The starting design is a nanobody (VHH) modelled against a largely helical patch of UPF0237 protein CME06_16130, from the FCB group.

Target sequence: MSHRVIITALGRNAPGIASGVTGALADVGADILDMSQTLLGDFFTMIIVADLSTATIDFGMVQEHLADRGVELGVRIVAQHEDVFRYMHRI

Starting nanobody: QVKLEESGGGLVQAGGSLRLSCAASGRTSSIRNEGWFRQTPGKERELVAAIIFRGGGTHYADSVKGRFTISRDNAKSTVYLQMNSLKPEDTAVYYCAAYDSYYRRRYWGPGTQVTVSS

Residues are numbered sequentially along each chain, not by an antibody scheme. The binder's Arg32 and Asn33 in CDR1, with Ile52 and Arg54 in CDR2, gather around target Asp27. Its framework residues Phe37 and Leu47 rest on target Thr56 and Met61, while CDR3 reaches target Gly29, Ser53 and Thr54. All structures and binding effects here are computed predictions, not experimental measurements. Each mutant is built on the best design so far, called the baseline.

## Ile52Arg

Binder Ile52 lies against target Asp27. What happens when arginine takes its place beside that acid?

Predicted binding is greatly reduced, and no reliable pose emerges. Opposite charges can attract, but this spot may suit a compact hydrophobic side chain better than a long, charged one.

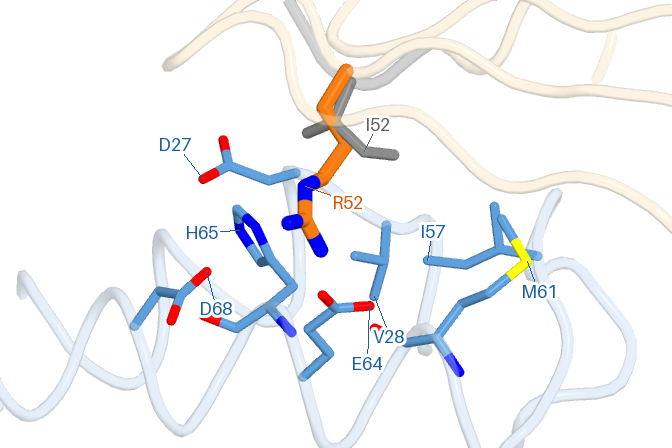
Ile52Arg laid onto the baseline pose near target Asp27, Val28 and His65, with the old side chain gray, the new one orange and target residues blue. Only one of the repeated predictions is pictured each time, with dashes for its possible hydrogen bonds; the text goes by what most predictions agree on, which may be fewer bonds.

## Arg32Ser and Tyr99Ala

Binder Arg32 forms a salt bridge with target Asp27, touches Ala26 and hydrogen-bonds to the Gly23 backbone, while binder Tyr99 covers target Gly29. How do serine and alanine fare in their places?

The mutant underperforms badly in silico and cannot be placed with confidence. Both replacements remove contact surface and one removes a charge, so either could be responsible.

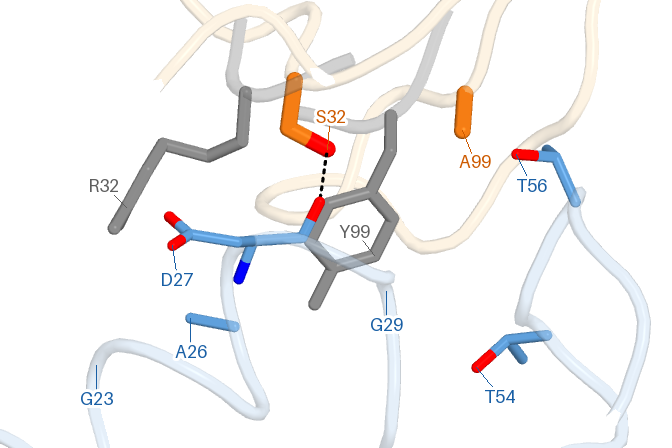
Arg32Ser and Tyr99Ala with target Gly23, Ala26, Asp27 and Gly29.

## Asn33Asp and Arg104Gln

Binder Asn33 hydrogen-bonds to target Thr56 and the Asp27 backbone, whereas binder Arg104 only grazes target Asp31 and Thr54. What follows from making them aspartate and glutamine?

Together they are predicted to impair binding severely, leaving the pose uncertain. Aspartate cannot donate a hydrogen bond as asparagine does, and it brings negative charge near target Asp27. That is a plausible cause, though the replacements are not separated.

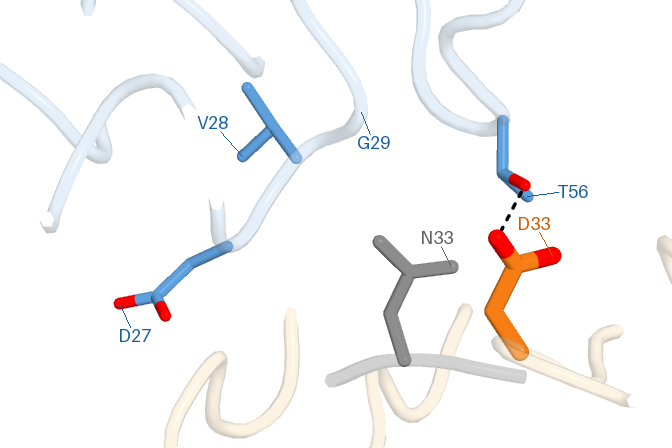
Asn33Asp beside target Asp27 and Thr56.

## Arg106Lys

In CDR3, Arg106 hydrogen-bonds to the backbone of target Ser53 and Thr54. Does it matter if lysine carries the charge instead?

Predicted binding is improved, and this mutant becomes the baseline. Lys106 lies along target Thr54 and hydrogen-bonds to the Ala55 backbone. Its smaller charged tip may fit this loop more comfortably.

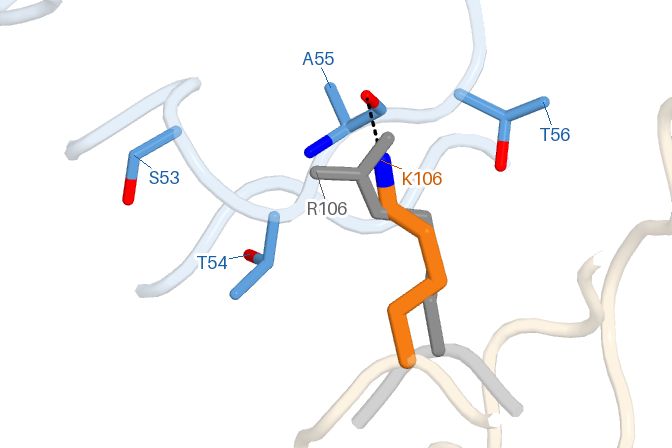
Arg106Lys at the target loop from Ser53 to Thr56.

## Gly57Val

Gly57 in CDR2 makes no lasting contact with the target. What does a valine side chain do here?

It sharply reduces predicted binding relative to the baseline. No dependable pose is found, and the contacts offer no explanation.

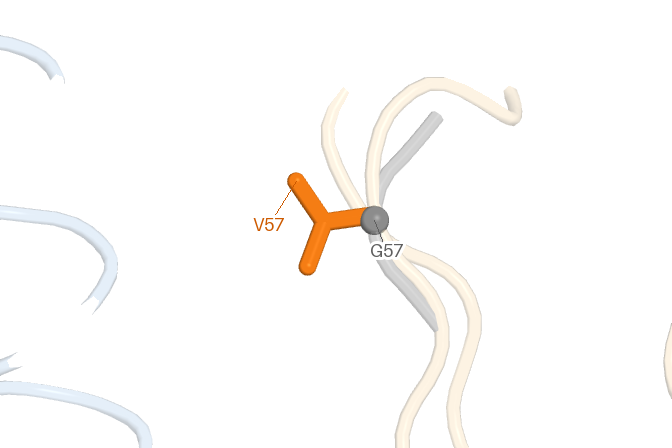
Gly57Val laid onto the baseline pose, with no target residue close enough to draw.

## Arg104Asn

In the current baseline, binder Arg104 forms a salt bridge with Asp31 on a target strand. How does neutral asparagine compare?

It underperforms in silico, so arginine stays. Asn104 merely brushes target Asp31 and Thr54. Elsewhere, binder Ile52 gains target His65, but binder His59 and Tyr99 lose target Ile57 and Thr54, respectively. The missing charge pair is the likeliest cost.

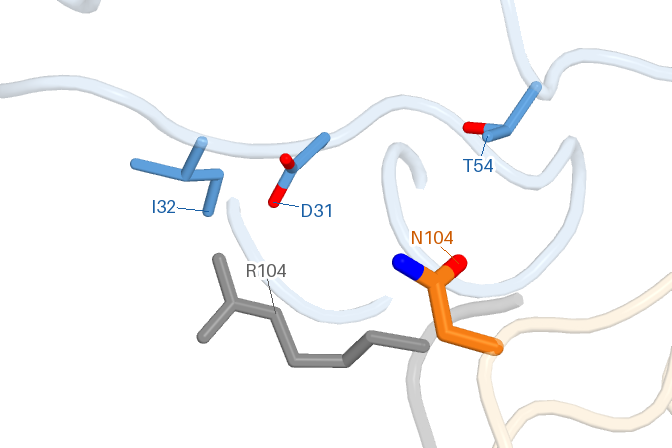
Arg104Asn near target Asp31, Ile32 and Thr54.

## Ser101Val

Ser101 in CDR3 scarcely reaches target Ala26. What comes of offering that alanine a hydrophobic valine?

The replacement is predicted to impair binding greatly, and no convincing pose results. So faint a contact explains little; perhaps serine matters to the shape of the loop.

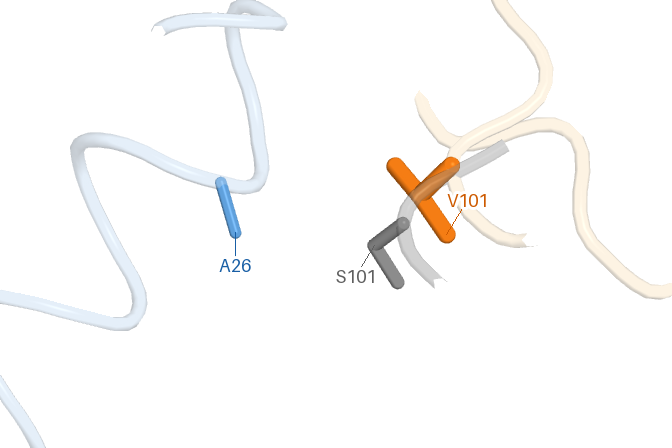
Ser101Val beside target Ala26.

## Glu34Val and His59Tyr

Binder Glu34 skims target Thr56, and binder His59 rests on target Ile57 and Met61. What if they become valine and tyrosine?

This mutant outperforms the baseline in silico, and both replacements are carried forward. Tyr59 keeps the old contacts and extends to target Glu64 and His65. Binder Ile52 gains target Val28 and His65, although binder Tyr99 loses target Thr54. Broader coverage of the helix by the larger ring may explain the gain, but Val34, despite having no stable target contact, could contribute indirectly.

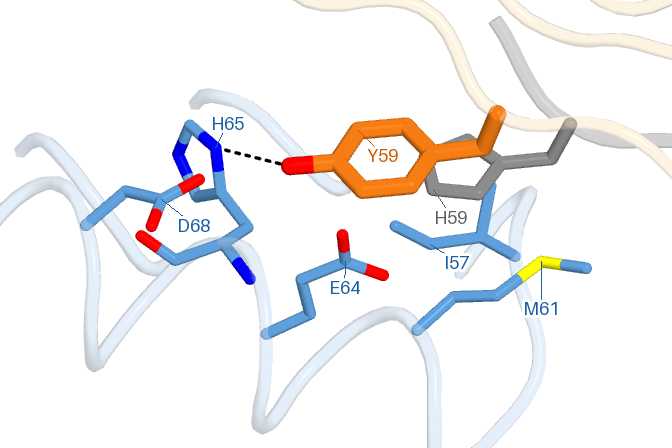
His59Tyr with target Ile57, Met61, Glu64 and His65.

## Asn33Leu

Binder Asn33 still hydrogen-bonds to target Thr56 and the Asp27 backbone. How does leucine, similar in shape but nonpolar, serve?

Predicted binding is steeply reduced, with no trustworthy pose. Since aspartate also appeared in a poor mutant, the amide's hydrogen bonding probably matters more than its outline.

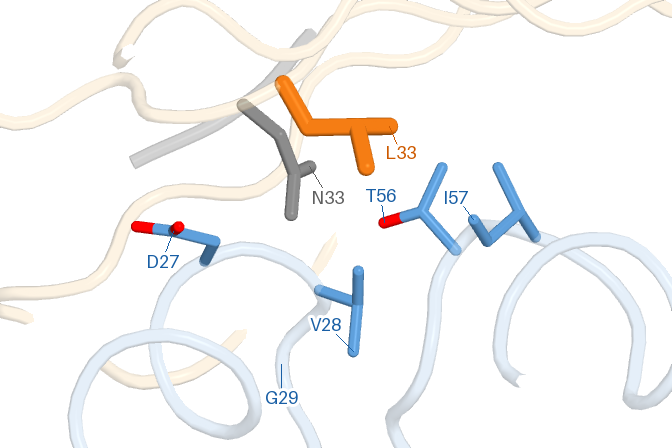
Asn33Leu among target Asp27, Val28, Gly29 and Thr56.

## Tyr99His

Binder Tyr99 sits against target Gly29. What is the effect of histidine's smaller ring?

The mutant underperforms by a wide margin in silico. His99 keeps target Gly29 and even adds a hydrogen bond to Thr54, but CDR2 contacts shift. Binder Ile52 trades target Val28 for Ile57 and Met61, and binder Tyr59 trades target Ile57 and Glu64 for a hydrogen bond to Asp58. Tyrosine's broad ring may help seat the whole binder in a way that new hydrogen bonds cannot replace.

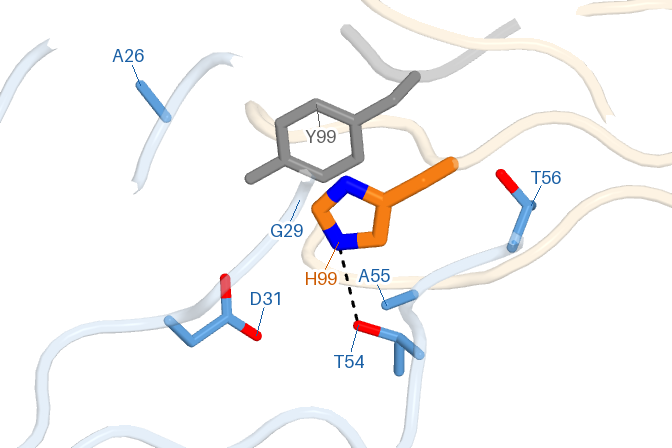
Tyr99His near target Gly29 and Thr54.

## Arg32Trp and Tyr59Val

Binder Arg32 pairs with target Asp27 and touches Ala26, while binder Tyr59 spans target Ile57, Met61, Glu64 and His65. Where do tryptophan and valine, respectively, take the design?

They are predicted to impair binding heavily, and the pose is unresolved. Losing the salt bridge, shortening the reach along the helix, or both could account for it.

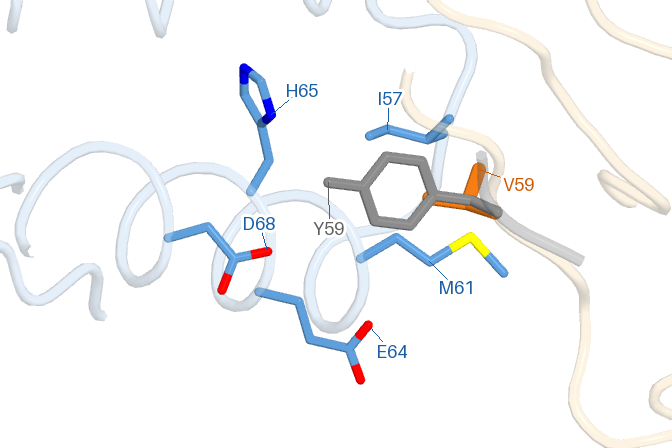
Tyr59Val facing target Ile57, Met61, Glu64 and His65.

## Tyr99Ile

Binder Tyr99 remains on target Gly29. How does branched, aliphatic isoleucine do there?

Predicted binding is much reduced, and the binder finds no clear placement. Glycine leaves its backbone exposed, which may favor a broad, flat partner over either isoleucine or the smaller histidine.

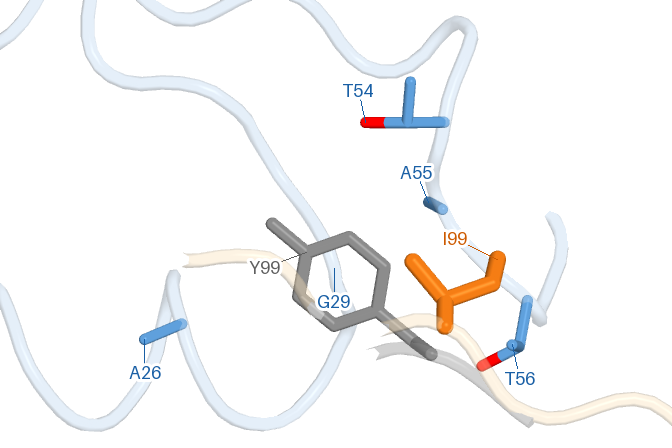
Tyr99Ile with target Ala26, Gly29 and Thr54.

## Ile52Glu

Binder Ile52 now touches target Asp27, Val28 and His65. What does glutamate make of these neighbors?

In silico it underperforms severely, without a credible pose. Repulsion from target Asp27 may contribute, but arginine also fared poorly, which points to lost hydrophobic packing as a shared cause.

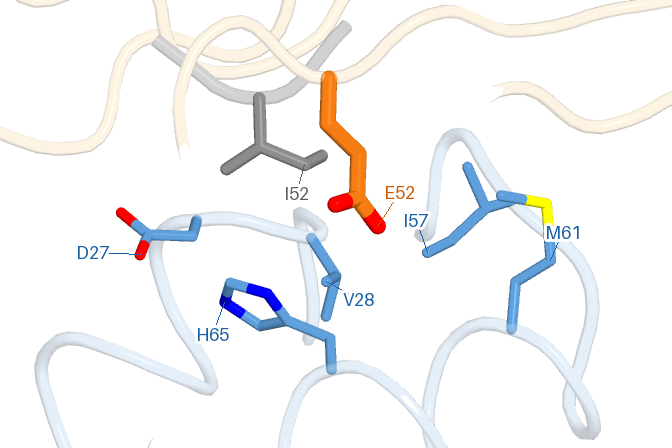
Ile52Glu among target Asp27, Val28 and His65.

## Asn33Ala and Tyr59His

Binder Asn33 links target Asp27 and Thr56, and binder Tyr59 lies on target Ile57 and the adjoining helix. What if the first becomes alanine and the second returns to histidine?

The pair greatly reduces predicted binding and yields no reliable pose. Earlier baselines docked with His59, so the loss of Asn33's hydrogen bonds is the stronger suspect, though it is not tested alone here.

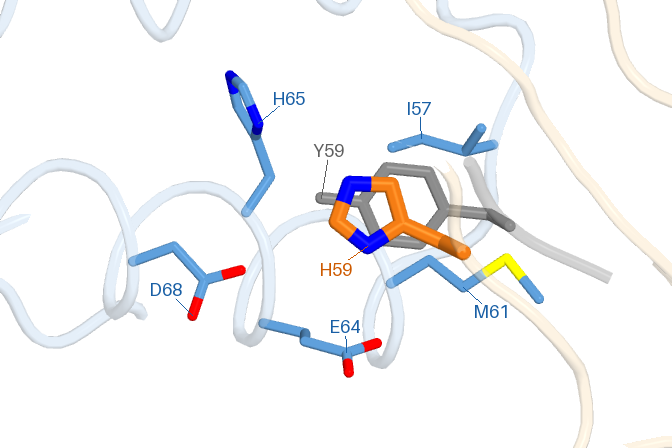
Tyr59His beside target Ile57, Met61, Glu64 and His65.

## Ile52His

Histidine need not carry a charge. How does it fare in place of binder Ile52, against target Asp27, Val28 and His65?

It is predicted to impair binding strongly, and the placement is again uncertain. A polar ring seems no better suited to this space than the charged chains.

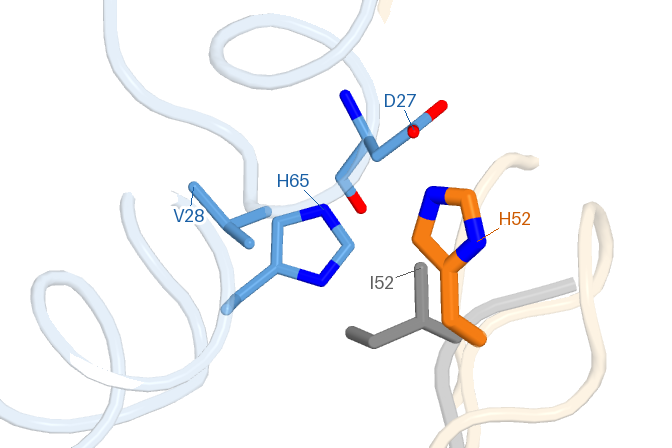
Ile52His laid onto the baseline pose with target Asp27, Val28 and His65.

## Gly57Val

Binder Gly57 still has no steady partner on the target. What does valine do on the present baseline?

Predicted binding is greatly improved, and the replacement is kept. Val57 meets target His65, binder Tyr99 regains target Thr54, and binder Lys106 recovers its bond to the target Ala55 backbone, while binder Tyr59 lets go of target Glu64. This mutant differs from the earlier Gly57Val only by Val34 and Tyr59, which may position CDR2 so that valine can reach the helix.

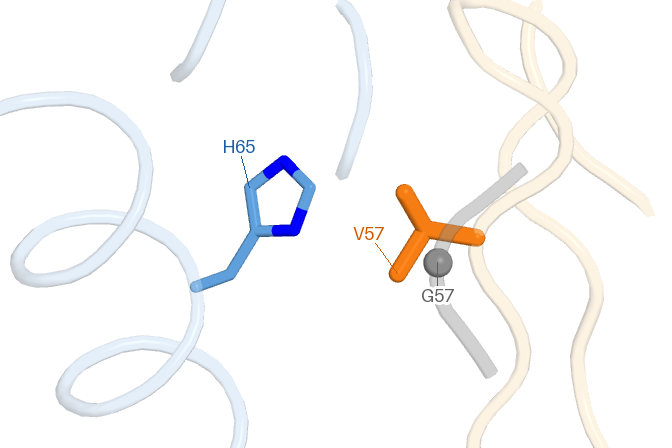
Gly57Val with target His65.

## What this target favors

The best design carries Glu34Val, Gly57Val, His59Tyr and Arg106Lys. It far outperforms the start in silico, with a confidently predicted interface.

Final nanobody: QVKLEESGGGLVQAGGSLRLSCAASGRTSSIRNVGWFRQTPGKERELVAAIIFRGGVTYYADSVKGRFTISRDNAKSTVYLQMNSLKPEDTAVYYCAAYDSYYRRKYWGPGTQVTVSS

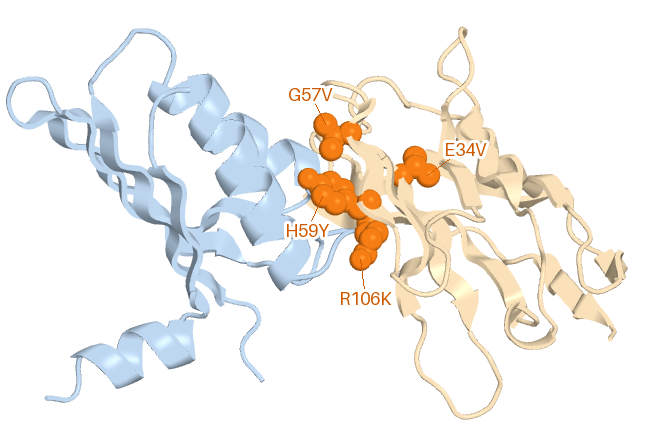
The final complex, with the target pale blue, the binder pale orange and side chains that differ from the start as orange spheres.

The predictions favor positive charge facing the target's acids: binder Arg32 and Arg54 at Asp27, and binder Arg104 at Asp31. They favor an amide at binder position 33 to bond with target Thr56 and the Asp27 backbone, tyrosine at 99 over target Gly29, and lysine at 106 along the target's Thr54 and Ala55.

Across the target's Val28, Ile57, Met61 and His65, they favor hydrophobic and aromatic cover from binder Leu47, Ile52, Val57 and Tyr59, with Val57 helping only in the design that already has Val34 and Tyr59. They disfavor charged or polar replacements at binder position 52, loss of the Asn33 amide or Arg104 charge, smaller side chains at 99, and valine at 101.